A nanobody against bacterial ZapA

The site on ZapA, a bacterial cell division protein, posed a mixed chemical problem. Its largely helical surface set acidic side chains beside hydrophobic ones and a short loop, so a binder had to cover the greasy parts without stranding the charges. Every structure here was computed, and every verdict on binding was a prediction drawn from a modelled interface, with nothing measured.

Target sequence: MAQVDITIHGRRYGISCQDGQEQRVSDLSRYVDERLHDIASAGAAASESHLLVLTTLMLADEIFDLRADLDNLGGQVRNDESAREEEALIIEAIDTLAGRIDTIAKRIQNL

Starting nanobody sequence: QVQLQESGGGLVQPGGSLRLSCAASGTTFRTRAMGWYRQAPGKERELVASIAGKWIVKYAESVEGRFTISRDNVKNTLYLQMNSLKPEDTAMYYCRDDTRDSWGQGTQVTVSS

The two are predicted to dock like this:
Amino acid sequence: MAQVDITIHGRRYGISCQDGQEQRVSDLSRYVDERLHDIASAGAAASESHLLVLTTLMLADEIFDLRADLDNLGGQVRNDESAREEEALIIEAIDTLAGRIDTIAKRIQNL
Amino acid sequence: QVQLQESGGGLVQPGGSLRLSCAASGTTFRTRAMGWYRQAPGKERELVASIAGKWIVKYAESVEGRFTISRDNVKNTLYLQMNSLKPEDTAMYYCRDDTRDSWGQGTQVTVSS
Repeated sequence: MAQVDITIHGRRYGISCQDGQEQRVSDLSRYVDERLHDIASAGAAASESHLLVLTTLMLADEIFDLRADLDNLGGQVRNDESAREEEALIIEAIDTLAGRIDTIAKRIQNL
Repeated sequence: QVQLQESGGGLVQPGGSLRLSCAASGTTFRTRAMGWYRQAPGKERELVASIAGKWIVKYAESVEGRFTISRDNVKNTLYLQMNSLKPEDTAMYYCRDDTRDSWGQGTQVTVSS
């Protein structure tokens, strides 16, 4: 277990993480702090807690946009005949795995 | 380096509408704080509207309900929709990247009967 000190809006936080994750946590904190600074610069937050809520919502909105972008790229890939054939094999493998998981779960229930 | 170019200003009668545009070149500004500022003759430059992300906005009290700030991150363009224009809205309007403290050259808006 490792400890990483991060800074968000000028406040330090100690974050416990798995060994080797220190740089990842630091990078995430920098990403968050940059968005927070943008919102603070716009003057839209009434308090530090309001600022954190707005930052959280902005980040969630980015996730929704990225998911939409991935869906569009997946659709574009699926229109490609070669990519469609490859994707169909992947989907079949996923369905097979899901079926094996269901079988295991039913056996546990019947114990 | 971000470069900003405003357009869409002009002469309009009271009660009219204008839509200002600010084209940004260089890097994208998807989450950056951007704003519209204005300066009337003999007055200090003042904030009109600012936006962070797509929907985190602040308006000057004098324009709230009449003006709408928005951005198009695909086109890297900031907009100001100005409705119900009044003579006191007459000013040079500037686009600003609030994060980098970069300004456009301005576009004139004149509202007169």

Numbering runs sequentially along each chain and follows no antibody scheme. Edits were always to the nanobody, and the contact partners named are always ZapA's.

At the start, CDR2 reached ZapA's hydrophobic I39, L54, L57 and M58, its loop around G43, and its acidic D61 and D65. CDR1 also met M58 and the acids D38, E62 and D65, while CDR3 hydrogen-bonded to D38. Each mutant was made from, and compared with, the best design so far, called the parent.

1. A52F put an aromatic ring in place of a CDR2 alanine that rested against ZapA's I39. The edit was predicted to diminish binding, and the parent stayed. The mutant could not be placed reliably on the target. Although I39 is hydrophobic, a spot that suited a methyl group probably had little room for a ring.

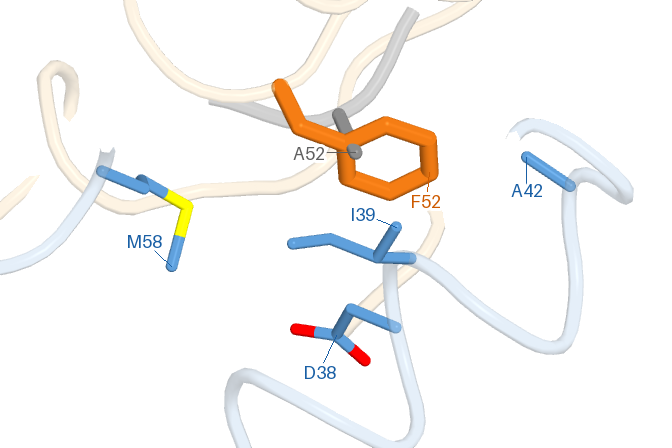
A52F is shown near ZapA's D38, I39, A42 and M58, with the old side chain gray, the new one orange and target residues blue. Throughout, dashed lines are the polar contacts of just the one model drawn; only those that persist from model to model count as bonds in the text.

2. R32E reversed the charge of a CDR1 residue that only grazed ZapA's D38, and T99Q lengthened a CDR3 residue that hydrogen-bonded to the same aspartate. Predicted binding was about unchanged, so neither was kept. E32 remained marginal, Q99 preserved the hydrogen bond, and the nanobody's A33 picked up a contact with S41. Glutamine apparently did the same polar job as threonine.

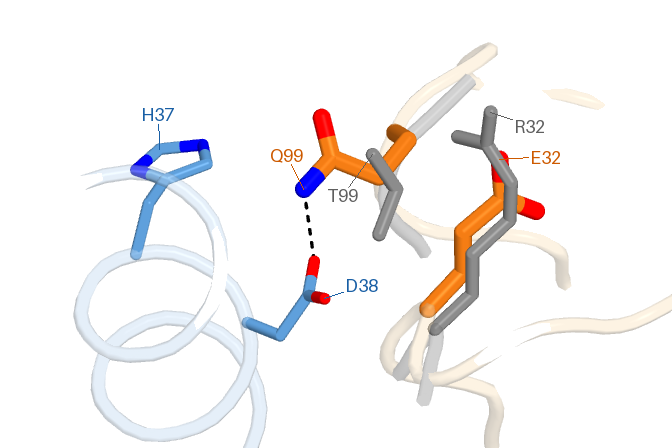
R32E and T99Q are shown with ZapA's H37 and D38.

3. Two CDR2 edits came together: A52R at the contact with ZapA's I39, and V57I at a valine that brushed A44. This mutant was predicted to diminish binding and was dropped. No dependable complex emerged. A long, charged arginine beside I39 was the likelier cause, in keeping with the phenylalanine result, though the pairing left that unproven.

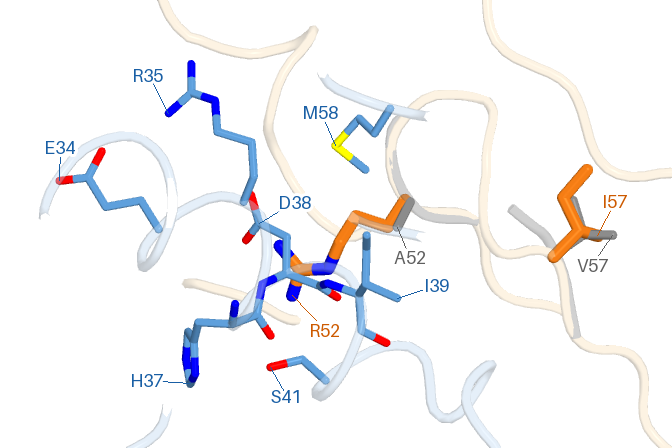
A52R and V57I are laid onto the parent's pose, with ZapA residues including R35, D38, I39 and M58.

4. R32K swapped one positive side chain for another at the fringe of ZapA's D38, while G53S added a side chain where CDR2 skimmed M58. The prediction was for diminished binding, and both were discarded. The mutant's position on ZapA was uncertain. Neither old residue had made much contact, so the contacts did not explain the loss.

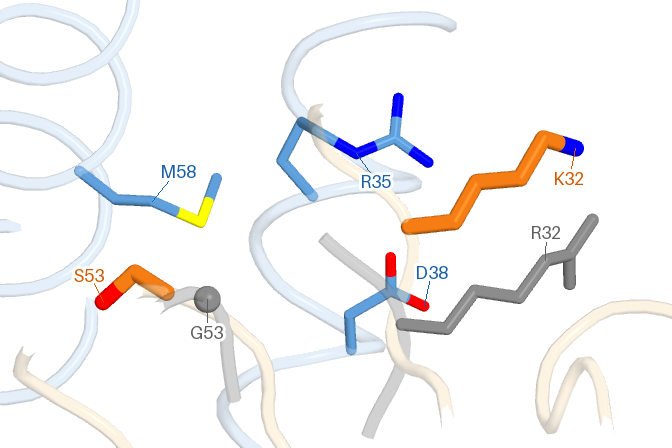
R32K and G53S are shown with ZapA's R35, D38 and M58.

5. A33I enlarged a CDR1 alanine that lay against ZapA's D38. It was predicted to diminish binding, leaving the parent in place. Modelling gave no trustworthy arrangement of the pair. Isoleucine may have been too long for the space, and it offered nothing polar to the neighbouring carboxylate.

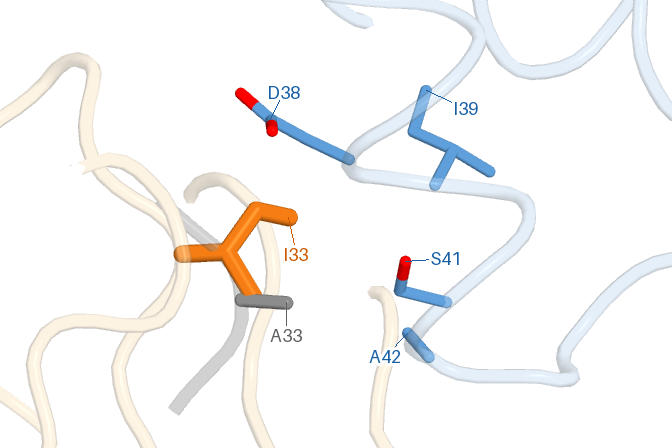
A33I is shown with ZapA's D38, I39, S41 and A42.

6. I56M changed the CDR2 residue that nestled among ZapA's I39, L54 and M58. Diminished binding was predicted, and the edit was set aside. The mutant found no convincing placement. Methionine is hydrophobic too, but unbranched and flexible, which suggested that this patch depended on isoleucine's shape as well as its greasiness.

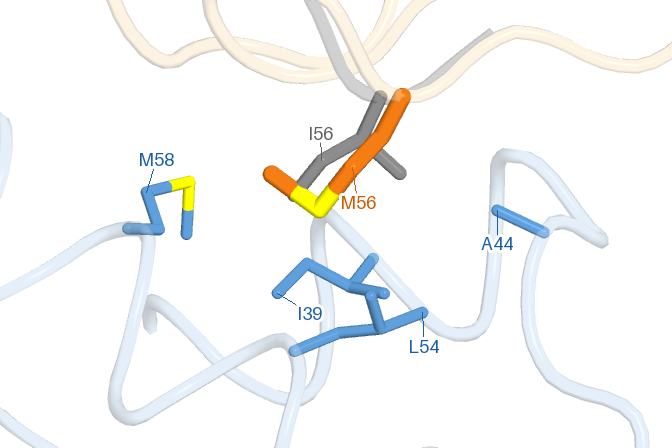
I56M is shown with ZapA's I39, A44, L54 and M58.

7. I51S made a CDR2 isoleucine small and polar at a position that hardly reached ZapA's A42. The edit was predicted to diminish binding and was not kept. No reliable complex was obtained, and so faint a contact could not account for that. In nanobodies this isoleucine usually faces the core, so it may have been supporting the loop from within.

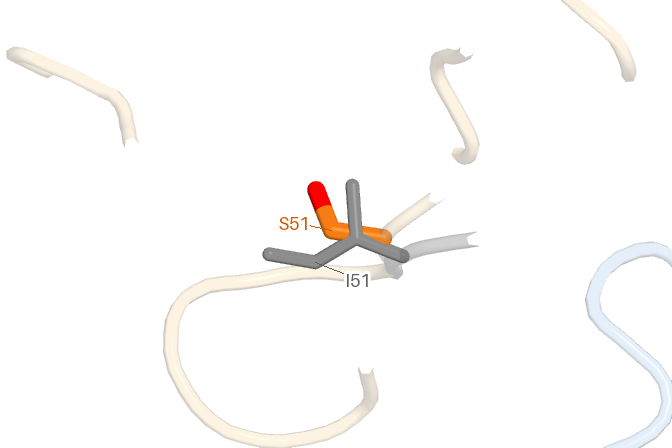
I51S is shown with no ZapA residue close enough to be drawn.

8. In CDR3, D98L replaced an aspartate with no lasting target contact, and T99H replaced the threonine hydrogen-bonded to ZapA's D38. The pair was predicted to boost binding, and this mutant became the parent. L98 settled against S41, and H99 lay against H37 in place of the old hydrogen bond. Added packing and one less negative charge near an acidic surface could both have helped, but neither edit was tested alone.

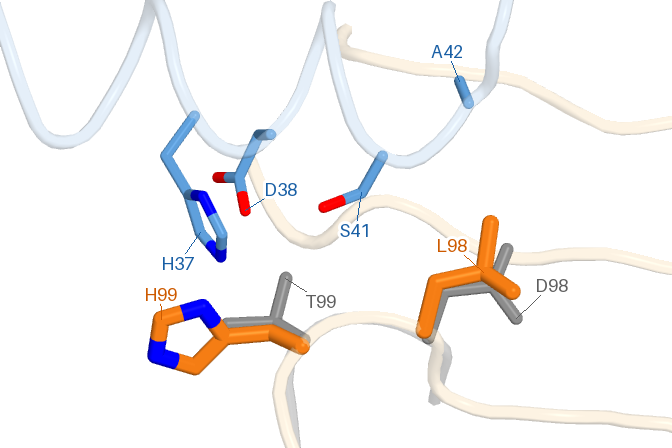
D98L and T99H are shown with ZapA's H37, D38, S41 and A42.

9. S50N altered a CDR2 serine that touched ZapA's A42 and hydrogen-bonded to its backbone. This single edit was predicted to boost binding and was carried forward. N50 made the same kinds of contact, so these alone did not explain the gain. The longer amide may have met the backbone at a better angle or filled the space more closely.

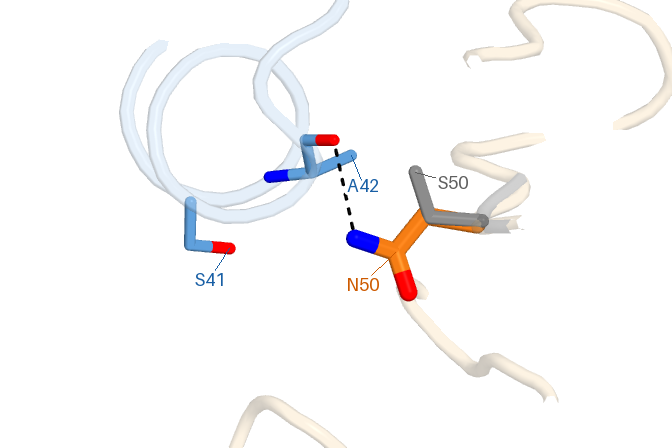
S50N is shown with ZapA's S41 and A42.

10. A52D and K54E put two acids into CDR2, replacing the alanine on ZapA's I39 and a lysine that formed salt bridges with D61 and D65. They were predicted to diminish binding sharply, and the parent stood. The mutant had no well-defined binding mode. Either edit could have been costly, since one brought charge to a hydrophobic contact and the other would turn attraction into repulsion.

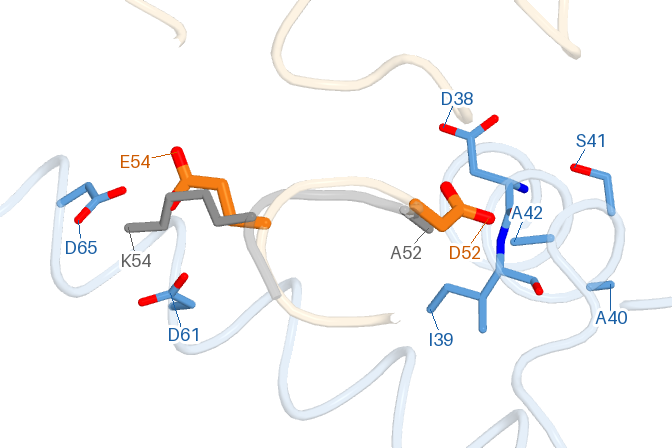
A52D and K54E are laid onto the parent's pose, with ZapA residues including D38, I39, D61 and D65.

11. R32P removed an arginine that, in this parent, formed salt bridges with ZapA's E34 and D38 but sat near the like-charged R35. G53Y added a ring where glycine skimmed M58. Together they were predicted to boost binding, giving a new parent. Y53 spread across M58, D61 and E62 and hydrogen-bonded to D61, while P32 only grazed D38 and the nanobody's K54 lost its D61 bridge. Tyrosine plausibly suited this border between greasy and acidic surface, though proline may also have helped by stiffening CDR1 or ending the repulsion.

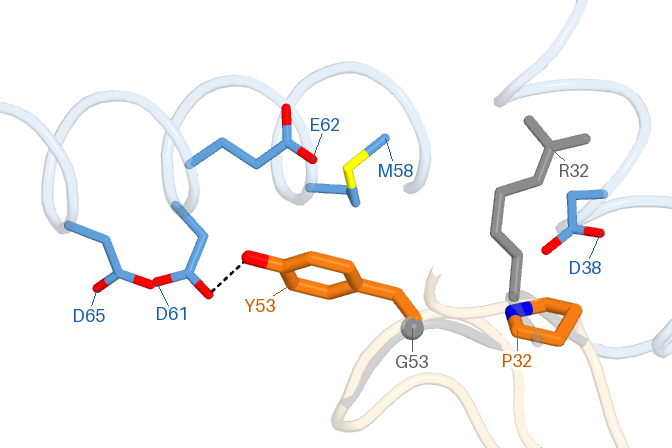
R32P and G53Y are shown with the old binder laid onto the new pose, beside ZapA's D38, M58, D61, E62 and D65.

12. F29Q and R30Q put two glutamines into CDR1. The phenylalanine had no regular target contact, while the arginine paired with ZapA's E62 and lay near R35. Predicted binding held about level, and the parent was retained. Neither glutamine engaged ZapA consistently. The nanobody's P32 settled on D38, and Y53 moved from D61 and E62 toward R35 and D38. Losing a salt bridge and a repulsion together may have roughly cancelled out.

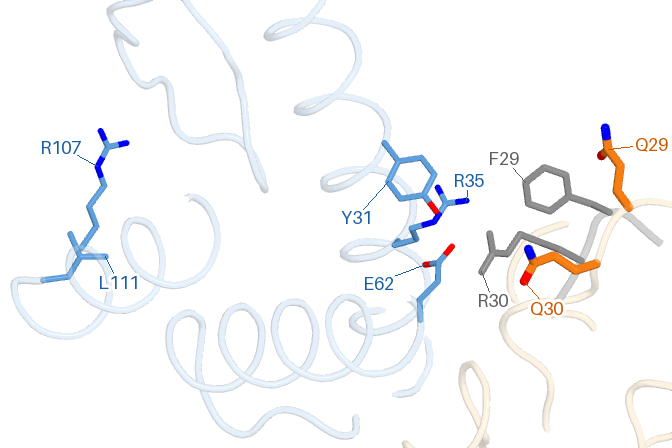
F29Q and R30Q are shown with ZapA residues including Y31, R35 and E62.

13. R30H replaced that same arginine between ZapA's E62 and R35, and Y53N shrank the tyrosine covering M58, D61 and E62. A steep fall in binding was predicted, and the mutant was dropped. H30 hydrogen-bonded to E34 and D38, but N53 reached only M58. The nanobody's K54 regained D61, while its K58 lost A44. Since R30 had just been replaced without evident cost, losing the ring was the likelier cause.

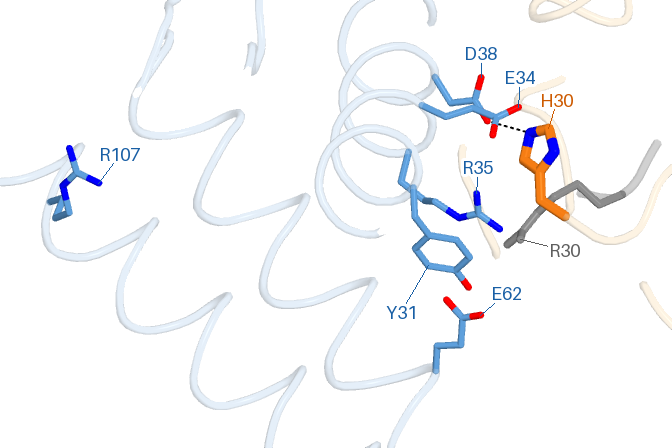
R30H is shown with ZapA residues including E34, R35, D38 and E62.

14. V57T introduced a hydroxyl at the CDR2 valine that brushed ZapA's A44. The edit was predicted to leave binding much as it was and was not adopted. T57 made the same glancing contact. A similarly shaped side chain at the rim of the interface probably had little to gain or lose.

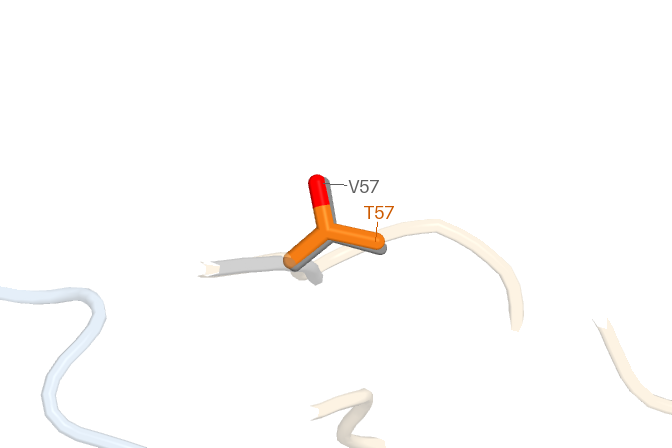
V57T is shown with no ZapA residue near enough to be drawn.

15. A33G removed the methyl from an alanine that lay on ZapA's D38 and now hydrogen-bonded to it through the backbone. I56T shortened the isoleucine that in this parent touched I39 and L54. The combination was predicted to diminish binding greatly and was discarded. G33 scarcely met D38, T56 kept only I39, and the nanobody's W55 lost its hydrogen bond to D61. New contacts elsewhere, including a K54 bridge to D61, apparently could not offset thinner packing at two positions.

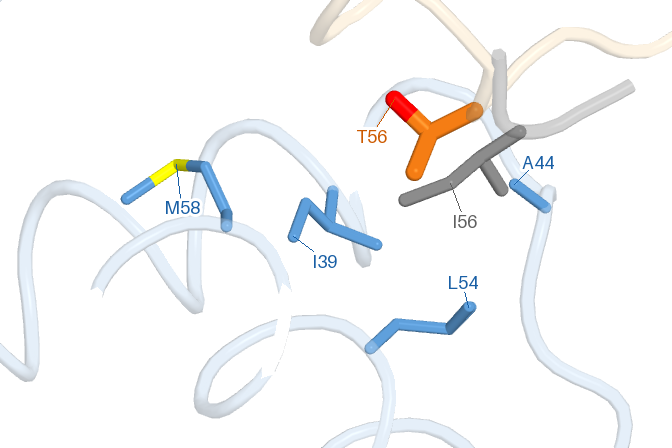
I56T is shown with ZapA's I39, A44, L54 and M58.

16. K54H replaced the CDR2 lysine that formed a salt bridge with ZapA's D65. Binding was predicted to diminish, so lysine stayed. H54 hydrogen-bonded to D61 instead, and the nanobody's Y53 shifted from D61 and E62 toward R35 and I39. A shorter, mostly neutral side chain seemed a poor substitute for a positive charge here, consistent with the earlier mutant carrying glutamate.

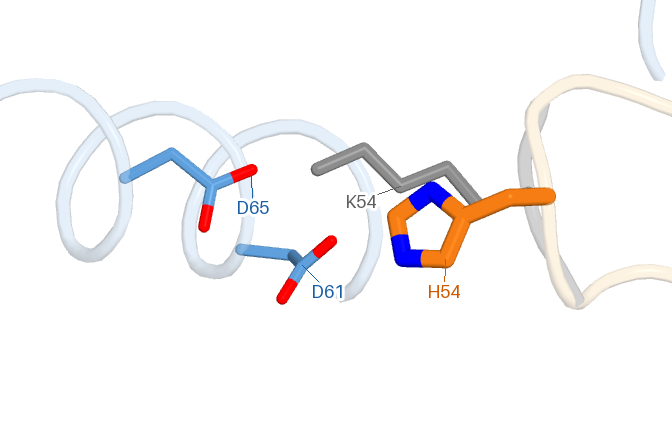
K54H is shown with ZapA's D61 and D65.

17. A33V added two methyl groups to the alanine that touched and hydrogen-bonded to ZapA's D38. The prediction showed no real change in binding, and the parent remained. V33 contacted both D38 and A42 but lacked the backbone hydrogen bond, and the nanobody's Y53 again moved toward R35 and D38. Extra packing may have balanced the lost bond. Valine seemed to fit where the larger isoleucine had not, albeit in a different parent.

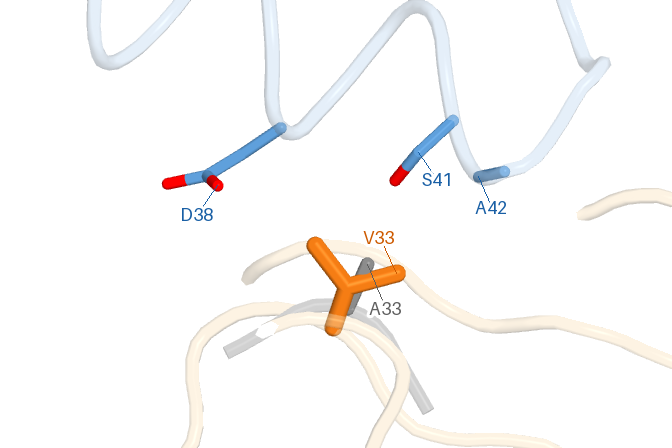
A33V is shown with ZapA's D38, S41 and A42.

18. A33Q placed a long polar side chain at the same contact with ZapA's D38, and I56V trimmed a carbon from the isoleucine on I39 and L54. This mutant was predicted to diminish binding severely and was set aside. It could not be positioned with confidence. Crowding at 33 and a gap at 56 were both plausible from earlier mutants, and their effects could not be separated.

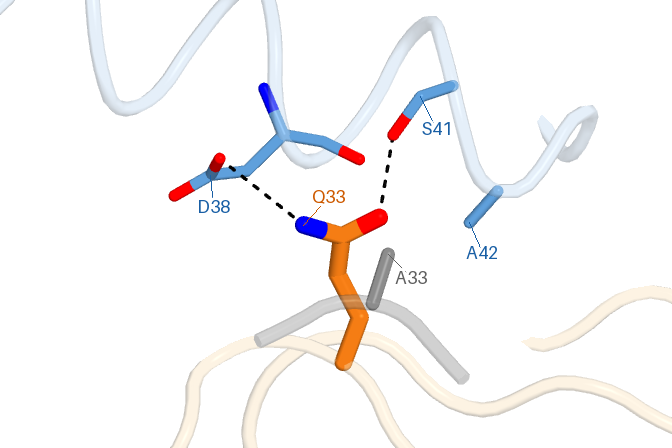
A33Q is shown with ZapA's D38, S41 and A42.

19. R30N replaced the arginine near ZapA's E62 and R35, and A52Y enlarged the alanine on I39. The edits were predicted to diminish binding, and neither was kept. N30 made no consistent contact, while Y52 touched I39 and D38 and hydrogen-bonded to the latter. The nanobody's Y53 and K54 gained polar contacts, but its A33, K58 and L98 lost their packing on D38, A44 and S41 respectively. The ring probably made room by displacing other parts of the interface.

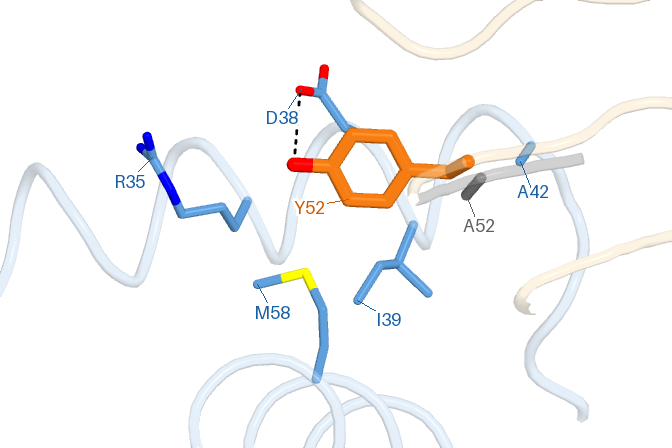
A52Y is shown with ZapA's R35, D38, I39, A42 and M58.

The best design overall was mutant 11, which carried R32P, S50N, G53Y, D98L and T99H. It was predicted to bind far better than the starting nanobody, although its modelled interface was only moderately confident.

Final nanobody sequence: QVQLQESGGGLVQPGGSLRLSCAASGTTFRTPAMGWYRQAPGKERELVANIAYKWIVKYAESVEGRFTISRDNVKNTLYLQMNSLKPEDTAMYYCRDLHRDSWGQGTQVTVSS

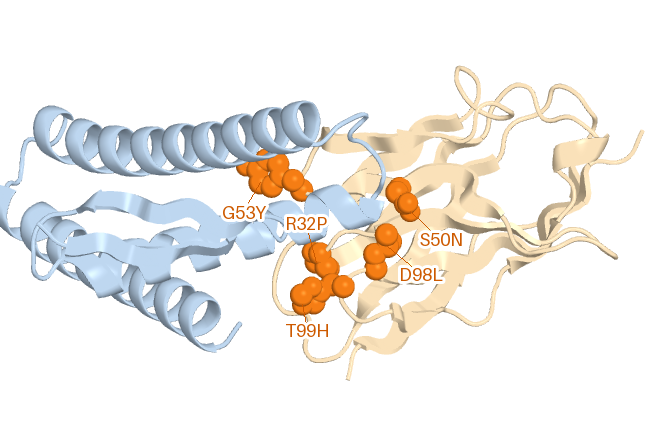
The whole final complex is shown with ZapA pale blue, the nanobody pale orange and the side chains that differ from the start as orange spheres.

The predictions favored a binder whose CDR2 fitted closely over ZapA's hydrophobic patch, with alanine at 52 on I39, isoleucine at 56 on I39 and L54, and tryptophan at 55 on L57 and M58. The tryptophan, never varied, also hydrogen-bonded to D61. Toward the acidic edge they favored tyrosine at 53, introduced together with proline at 32, and a positive lysine at 54 facing D65. Across the site they favored asparagine at 50 against the A42 backbone, alanine or valine at 33 beside D38, and the CDR3 pair of leucine 98, resting on S41, and histidine 99. The nanobody's positions 29, 30 and 57 tolerated some polar replacements.

The predictions argued against bulk or charge at the nanobody's position 52, anything larger than valine at 33, serine in place of isoleucine 51, and giving up the positive charge at 54. Every mutant that replaced isoleucine 56 also fared worse, although only methionine was tried alone. New hydrogen bonds were not favored when they came at the cost of close packing elsewhere.